Q: The target is a DUF3081 family protein from Gammaproteobacteria, possibly just one domain of it.

Target sequence: MSLSQLNHDPKLDVMKALRVFNHVMDHGDKEGDVRHFMGLSASTDFDGYTMYLNSHHAKLTVFFHNKYQLEFAKAEELDEFYTLLDRVAEVM

Starting minibinder: EEVEVEEDDDGGKGRIVGNINMKAMVLSFAEAALELVRDDDGERRFVLSIIRKALEVDEEDEDDERVLMSLFRIIFKFLQMVREEKRKKKKQ

Predicted starting complex, target first:
Amino acid sequence: MSLSQLNHDPKLDVMKALRVFNHVMDHGDKEGDVRHFMGLSASTDFDGYTMYLNSHHAKLTVFFHNKYQLEFAKAEELDEFYTLLDRVAEVM
Amino acid sequence: EEVEVEEDDDGGKGRIVGNINMKAMVLSFAEAALELVRDDDGERRFVLSIIRKALEVDEEDEDDERVLMSLFRIIFKFLQMVREEKRKKKKQ
């Protein structure tokens, strides 16, 4: 699987992701400790200062120590995750 | 680091790992908090003080990193607490 097939830059726009995360936390539909908005799910680990922003098949974790990890199975699932970020950013 | 796609037996999962500027994290969360507390003078002043302190950290000094980490812990928990309070009070 080659990332050269992506419609987006493979590098995460971290600031956009943080703004989207906080938007989903504020406006998302509550399901337990998780908020859902426009295909994205947001949650936190309160004691670990950790944030989670997921699509169906991609998982973004932002850690306390200024690091993030984005996990996905295929390049098209990464591209879909970036598209969902853009969709939410457009309605903010 | 760059995006790497591994072809494993169970399907070439990808993982992107990167760094986040801690000052940007503090400011992003403070901006989100500021929007939620704009109608409460005390809370608004508190968030603005966090923003001011973060902006005064202009240099990449190891001591300054500790200040930013402390500010992030504060604003992270404050934002979640305000979200819970606002949701409880706006249940009508």
């Amino acid at each position: 699987m080659s990332l050269s097939q992506l419609n987006h830059d493979p590098k995460l726009d971290v600031m956009k992701a943080l703004r989207v995360f906080n938007h989903v936390m504020d406006h998302g539909d509550k399901e337990g400790d998780v908020r859902h908005f426009m295909g994205l799910s947001a949650s936190t680990d309160f004691d670990g200062y950790t944030m989670y922003l997921n699509s169906h098949h991609a998982k973004l974790t932002v850690f306390f120590h200024n690091k993030y990890q984005l996990e996905f199975a295929k390049a098209e699932e990464l591209d879909e995750f970036y598209t969902l970020l853009d969709r939410v950013a457009e309605v903010m | 680091e760059e995006v790497e796609v591994e072809e494993d037996d169970d399907g070439g999962k990808g993982r992107i790992v990167g760094n986040i500027n801690m000052k940007a994290m503090v400011l992003s969360f403070a901006e989100a908090a500021l929007e939620l507390v704009r109608d409460d003078d005390g809370e608004r002043r508190f968030v603005l003080s966090i923003i001011r302190k973060a902006l005064e950290v202009d240099e990449e000094d190891e001591d300054d990193e500790r200040v930013l980490m402390s500010l992030f812990r504060i604003i992270f928990k404050f934002l979640q607490m305000v979200r819970e309070e606002k949701r409880k009070k706006k249940k009508q």

A: All structures here are computed, and each effect on binding is judged from the modelled interface, not measured.

Q: With the starting binder as the reference, what does Gly18Phe/Arg83Phe do?

A: Predicted affinity is far lower, and no reliable bound structure emerges. In the reference, strand residue Gly18 makes a backbone hydrogen bond with target Tyr68. Arg83, in helix 3, hydrogen-bonds to target Asn22, rests against Met25 and forms a salt bridge with Asp26. Phenylalanine cannot supply those polar bonds and might also crowd the strand, so either replacement could be responsible.

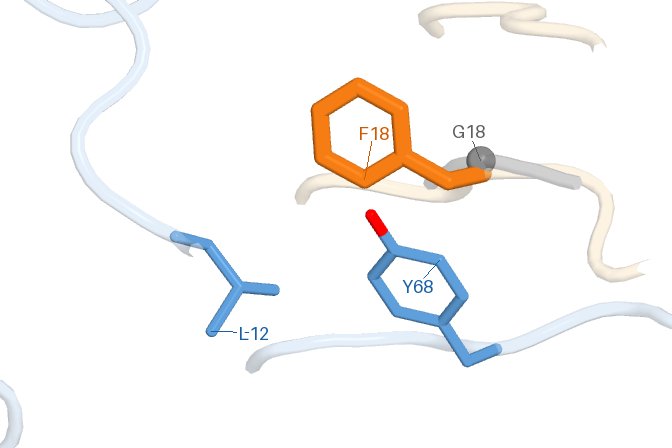
Gly18Phe beside target Leu12 and Tyr68, with the old side chain gray, the new one orange and target residues blue. The close-ups each come from a single predicted structure, whose polar contacts are dashed; some don't hold up in repeat predictions, and the text doesn't count them.

Q: What about Lys13Ala/Val17Met/Ala24Glu?

A: The modelled interaction is essentially unchanged. Loop residue 13 still touches target Ala73 and adds a backbone hydrogen bond to it, Met17 reaches target Gln69, and Glu24 lies against target Met15 as alanine does. Binder Lys77 loses its salt bridge to target Asp47, perhaps offsetting the additions.

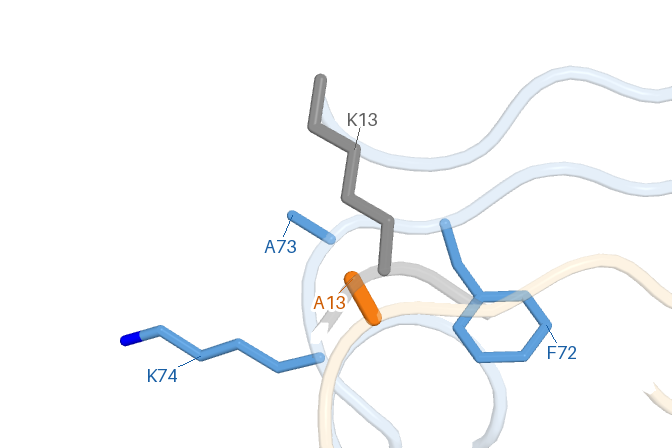
Lys13Ala with target Phe72, Ala73 and Lys74.

Q: How does Arg15Gln/Val17Ile/Arg73Asn fare?

A: It is predicted to diminish binding. On the strand, Gln15 keeps the hydrogen bond to target Gln69 but packs less against it, and Ile17 hardly meets the target. In helix 3, Asn73 hydrogen-bonds to target Tyr49 but no longer reaches Phe64. Shortening both arginines may cost useful packing, though their effects are not separated.

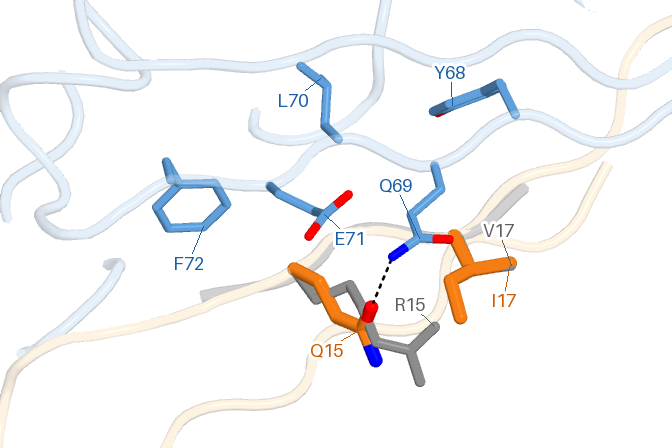
Arg15Gln and Val17Ile along target Tyr68 to Phe72.

Q: And Phe29Met/Leu36Tyr, both in helix 1?

A: Predicted affinity holds steady. Met29 keeps the contact with target Met51 but gives up Phe21, while Tyr36 adds a hydrogen bond to target Asp26, which leucine only leans on. Position 29 apparently does not require a ring.

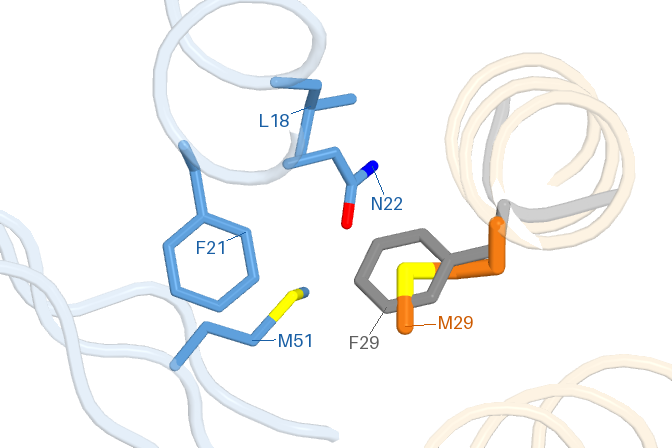
Phe29Met among target Leu18, Phe21, Asn22 and Met51.

Q: What happens with Lys13Ile/Gly14Val/Asn19Glu?

A: The modelled interaction stays about the same. Ile13 shifts from target Ala73 to Glu71. Val14 retains glycine's backbone hydrogen bond with target Phe72 and adds packing on that residue and Met1. Position 19 only grazes the target either way. Strand pairing uses backbone atoms, which may explain the tolerance.

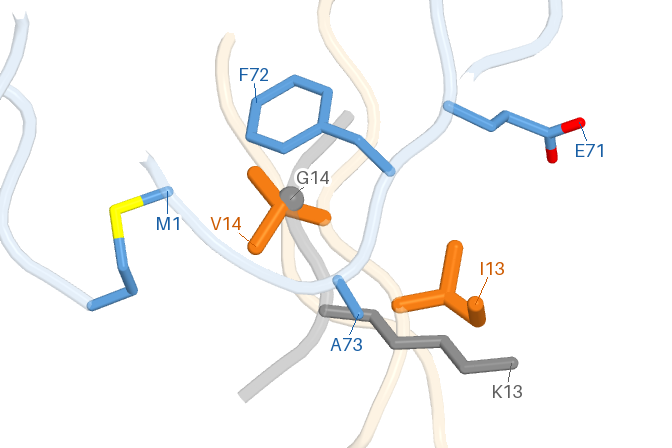
Gly14Val and Lys13Ile near target Met1, Glu71, Phe72 and Ala73.

Q: What is the effect of Met22Ser/Met25Thr/Arg83Thr?

A: It is predicted to diminish binding sharply, with no dependable placement of the binder. The reference's helix 1 methionines, 22 and 25, contact target Asn66 and Val62 respectively. Smaller polar residues would cover less surface, and Thr83 is uncharged and probably too short to reproduce arginine's bonds to target Asn22 and Asp26.

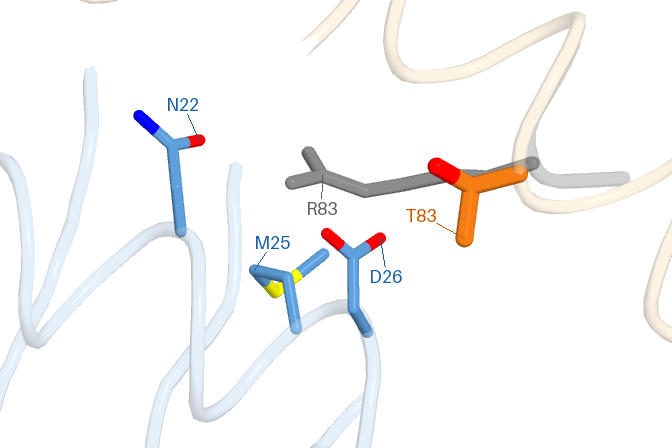
Arg83Thr laid onto the reference pose, with target Asn22, Met25 and Asp26.

Q: And Ser28Asp/Arg83His?

A: Predicted affinity is much lower, and the bound arrangement is uncertain. Ser28 in helix 1 sits against target Leu18, an awkward neighbour for a charge, while histidine lacks arginine's reach and steady positive charge. All three mutants that remove Arg83 fall steeply, suggesting that it matters, but each carries other replacements too.

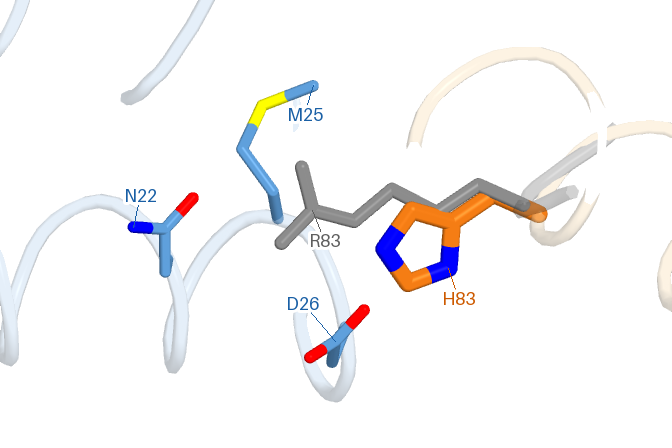
Arg83His laid onto the reference pose, near target Asn22, Met25 and Asp26.

Q: What comes of Gly14His/Met25Asp/Phe29Val?

A: The modelled interaction gets much weaker, leaving no trustworthy structure to inspect. Asp25 would put a charge where methionine meets target Val62, and Val29 would shrink the side chain lying on target Phe21 and Met51. Burying that charge is a plausible cause, though histidine might also fit poorly by target Phe72.

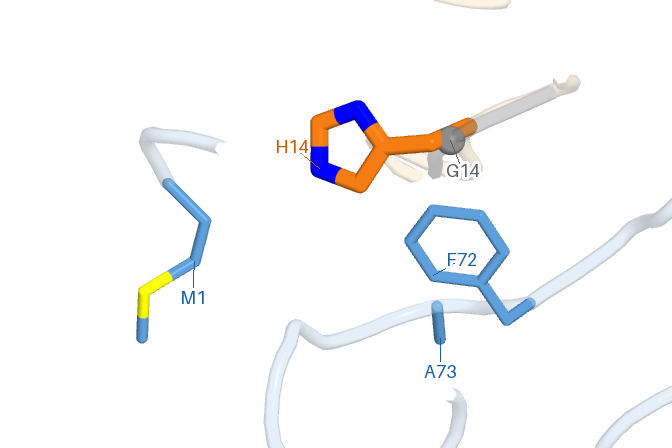
Gly14His with target Met1, Phe72 and Ala73.

Q: How about Ile20Val/Phe29His?

A: This pair is predicted to boost binding, and the mutant becomes the reference. Val20, in the loop after the pairing strand, keeps its backbone hydrogen bond to target Asn66 and its packing on Val14 and Val62, trading Tyr68 for Lys67. His29 leaves target Met51, stays on Phe21 and hydrogen-bonds to Asn22. Binder Glu31 also gains a salt bridge to target Arg19. The added polar bonds may help, but neither replacement can be credited alone.

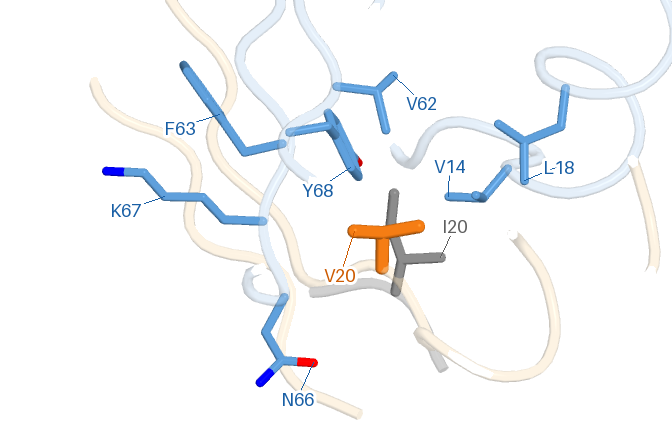
Ile20Val among target Val14, Leu18, Val62, Phe63, Asn66, Lys67 and Tyr68.

Q: From this reference, what does Met25His/Arg73Lys/Lys77Arg give?

A: There is no real change in predicted affinity. His25 loses target Val62, keeps Phe64 and hydrogen-bonds to the backbone of Phe63, so some polarity seems acceptable here. Lys73 settles against target Tyr49, while Arg77 merely brushes the target.

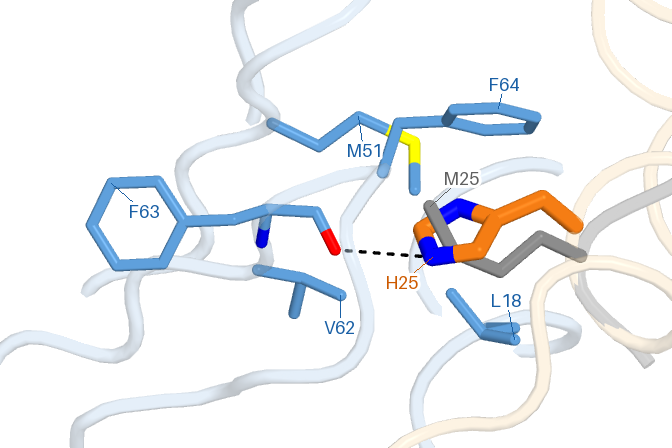
Met25His with target Leu18, Met51, Val62, Phe63 and Phe64.

Q: And Lys77Arg/Gln80Met?

A: The modelled interaction gets far weaker. Neither helix 3 position holds a lasting target contact before or after, so direct contacts do not explain it. Elsewhere, binder Ser28 and His29 lose their hydrogen bonds to target Asn22. Lys77Arg is tolerated in the previous mutant, which casts suspicion on Gln80Met without isolating it.

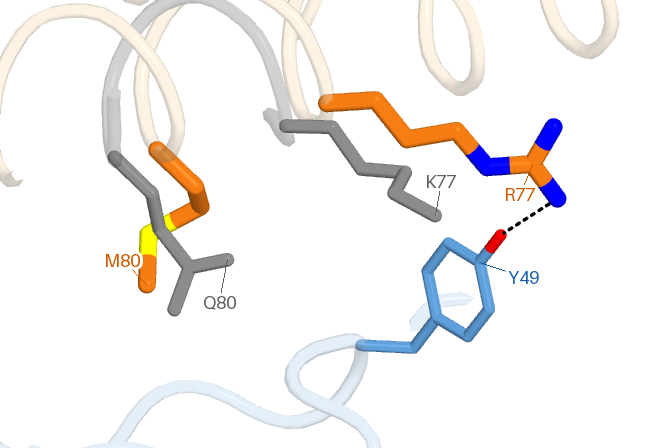
Gln80Met and Lys77Arg near target Tyr49.

Q: What does Glu7Val/Asn19Glu do?

A: Predicted binding is about level with the reference. Val7, on the first strand, keeps target Leu3 and lets go of Met1. Glu19, like asparagine, only skims the target around Lys67. Both look like peripheral positions.

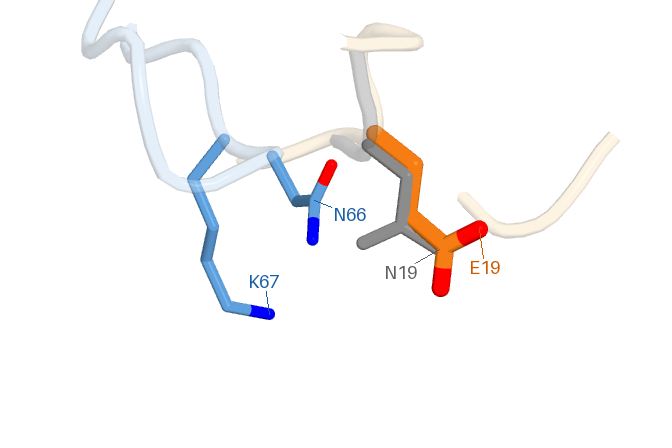
Asn19Glu beside target Asn66 and Lys67.

Q: What about Met22Trp/Ala24Lys/Phe72Glu?

A: Predicted affinity drops a long way. Binder Phe72, in helix 3, packs against target Tyr49 and Phe64, whereas glutamate abandons both and hydrogen-bonds to His65. Trp22 also loses target Phe64, Lys24 gains contact with target Met15, and binder residues 20 and 25 come off target Val62. Stripping nonpolar cover from this patch is a likely cause, though the blame cannot be divided.

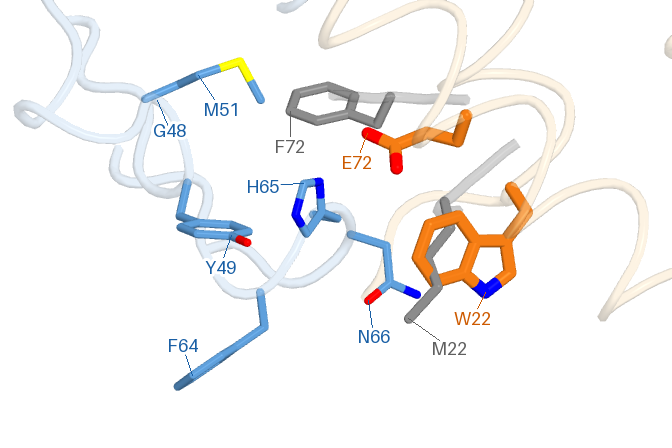
Met22Trp and Phe72Glu around target Tyr49, Met51, Phe64, His65 and Asn66.

Q: How does Gly12Trp/Ile16Tyr/Phe76Asn compare?

A: The modelled interaction is much the same. Trp12 extends from its loop onto target His57 to Lys59, Glu71 and Phe72. Tyr16 preserves isoleucine's packing on target Pro10, Phe72 and Leu78 and its backbone bond to Leu70. Asn76 swaps packing on target Asp47 and Gly48 for a hydrogen bond to the Asp47 backbone and contact with Tyr49. Gains and losses could be cancelling.

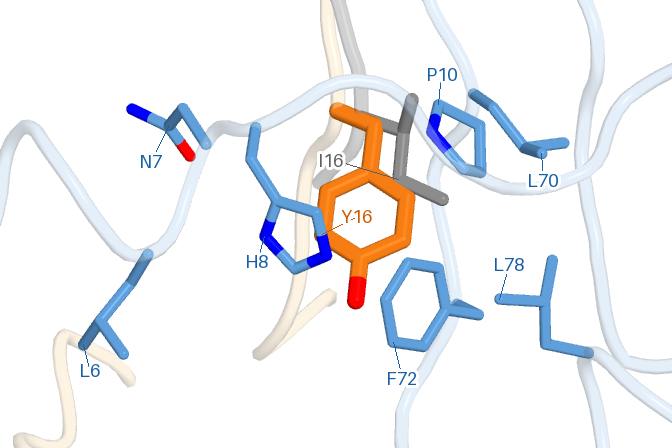
Ile16Tyr with target Leu6, Pro10, Leu70, Phe72 and Leu78.

Q: And Met22Pro/Ala24Glu/Arg73Lys?

A: Predicted affinity is higher, so this mutant is now the reference. Pro22 keeps only target Asn66 of methionine's partners, Glu24 packs against target Met15, and Lys73 lies on target Tyr49 and Phe64, which the outgoing arginine scarcely engages. Binder Glu1 gains a salt bridge to target Lys11, and binder Asn19 a hydrogen bond to target Lys67. Proline may steady the start of helix 1. The other two replacements each appear in neutral mutants, which hints at proline, but the combination may be what counts.

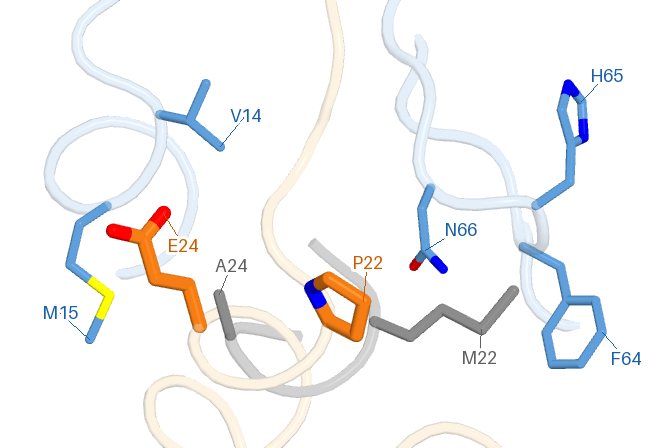
Met22Pro and Ala24Glu near target Val14, Met15, Phe64, His65 and Asn66.

Q: What follows from Glu31Arg/Leu79Ile?

A: The modelled interaction gets weaker. Glu31 in helix 1 forms a salt bridge with target Arg19, and arginine removes it while bringing a like charge nearby. That is the likelier explanation, since position 79 has little target contact either way, although isoleucine could disturb helix 3.

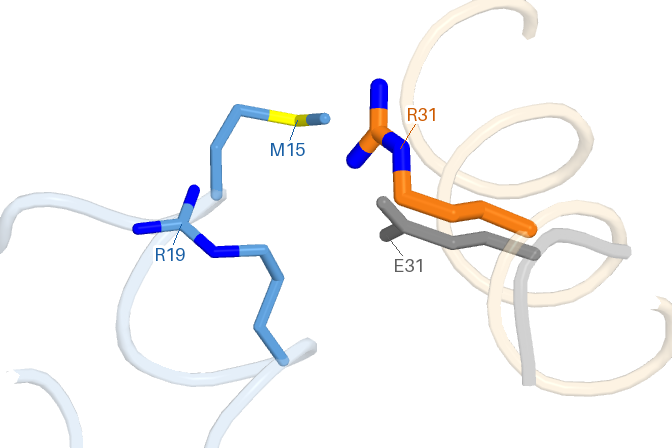
Glu31Arg with target Met15 and Arg19.

Q: How about Gly14Val/Ser28Val?

A: Predicted affinity is effectively unchanged. Val14 again adds packing on target Met1 and Phe72 with its backbone bond intact. Val28 keeps target Met15 and Leu18 and reaches Arg19, while binder Met25 slips off target Leu18. There seems to be room for valine at both sites, with no net benefit.

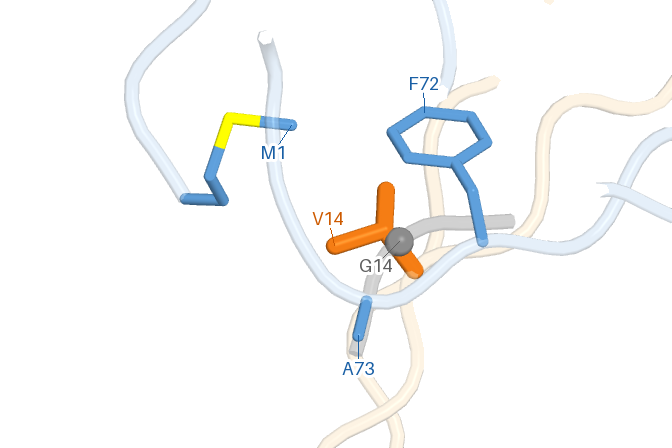
Gly14Val beside target Met1, Phe72 and Ala73.

Q: And Ser28Val/His29Asn?

A: It is predicted neither to boost nor to diminish binding. Val28 makes the same contacts as in the previous mutant. Asn29 hydrogen-bonds to target Asn22 in place of histidine's packing on Met51 in this reference, apparently an even exchange.

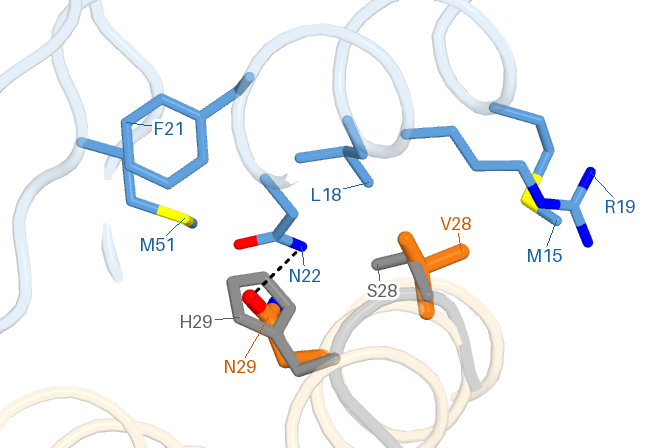
Ser28Val and His29Asn facing target Met15, Leu18, Arg19, Phe21, Asn22 and Met51.

Q: What does Glu1Asp/Asn19Thr/Leu27Phe do?

A: The modelled interaction is comparable to the reference's. Asp1 preserves the salt bridge to target Lys11. Thr19 loses the hydrogen bond to target Lys67, which suggests that bond is dispensable, and residue 27 only grazes target Met15 as leucine or phenylalanine.

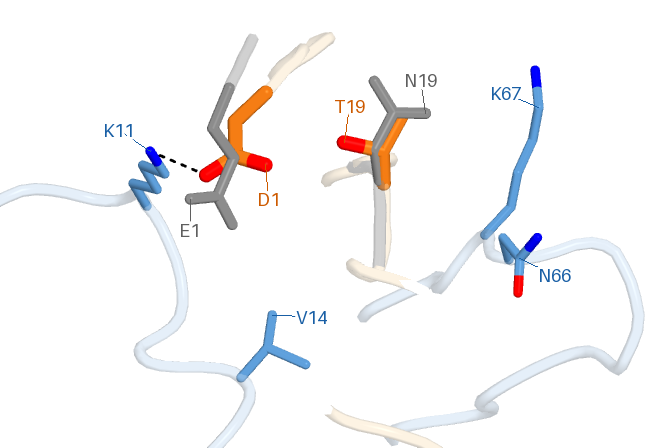
Asn19Thr and Glu1Asp with target Lys11, Val14, Asn66 and Lys67.

Q: Which design comes out best overall?

A: The one carrying Ile20Val/Phe29His and Met22Pro/Ala24Glu/Arg73Lys. Its predicted affinity is higher than the starting binder's, and its interface is modelled with confidence.

Final sequence: EEVEVEEDDDGGKGRIVGNVNPKEMVLSHAEAALELVRDDDGERRFVLSIIRKALEVDEEDEDDERVLMSLFKIIFKFLQMVREEKRKKKKQ

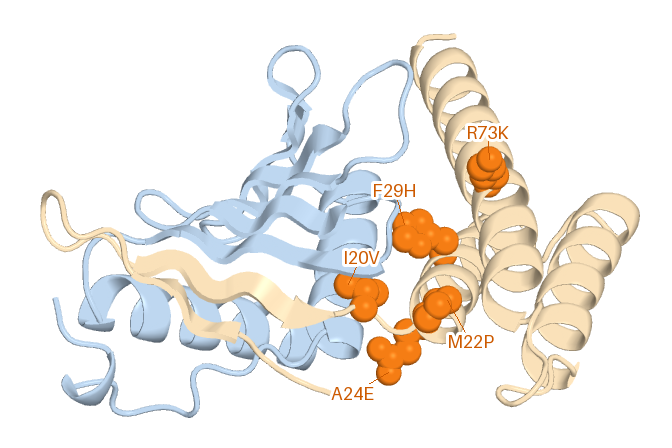
The whole final complex, target pale blue and binder pale orange, with side chains that differ from the start as orange spheres.

Q: What does this target want from a binder?

A: The predictions favor a strand whose positions 14, 16 and 18, followed by loop residue 20, pair through the backbone with target Phe72, Leu70, Tyr68 and Asn66. Glycine or valine suits 14, isoleucine or tyrosine supplies the packing at 16, and glycine remains the safe choice at 18. Val20 and Pro22 belong to the favored combinations.

On the helices, they favor covering the target's nonpolar patch of Leu18, Tyr49, Met51, Val62 and Phe64, using binder Met25, Phe72 and the long side chain of Lys73. Position 28 accepts serine or valine, and 29 accepts several residues that pack or hydrogen-bond. Around that patch they favor complementary charges: binder Glu31 opposite target Arg19, and binder Arg83 at target Asn22 and Asp26.

Mutants are predicted to bind less well when they remove Arg83, reverse the charge at 31, put acids at 25, 28 or 72, shorten 15 and 73 together, or place methionine at 80. All these replacements come in combinations, so each warning is an inference.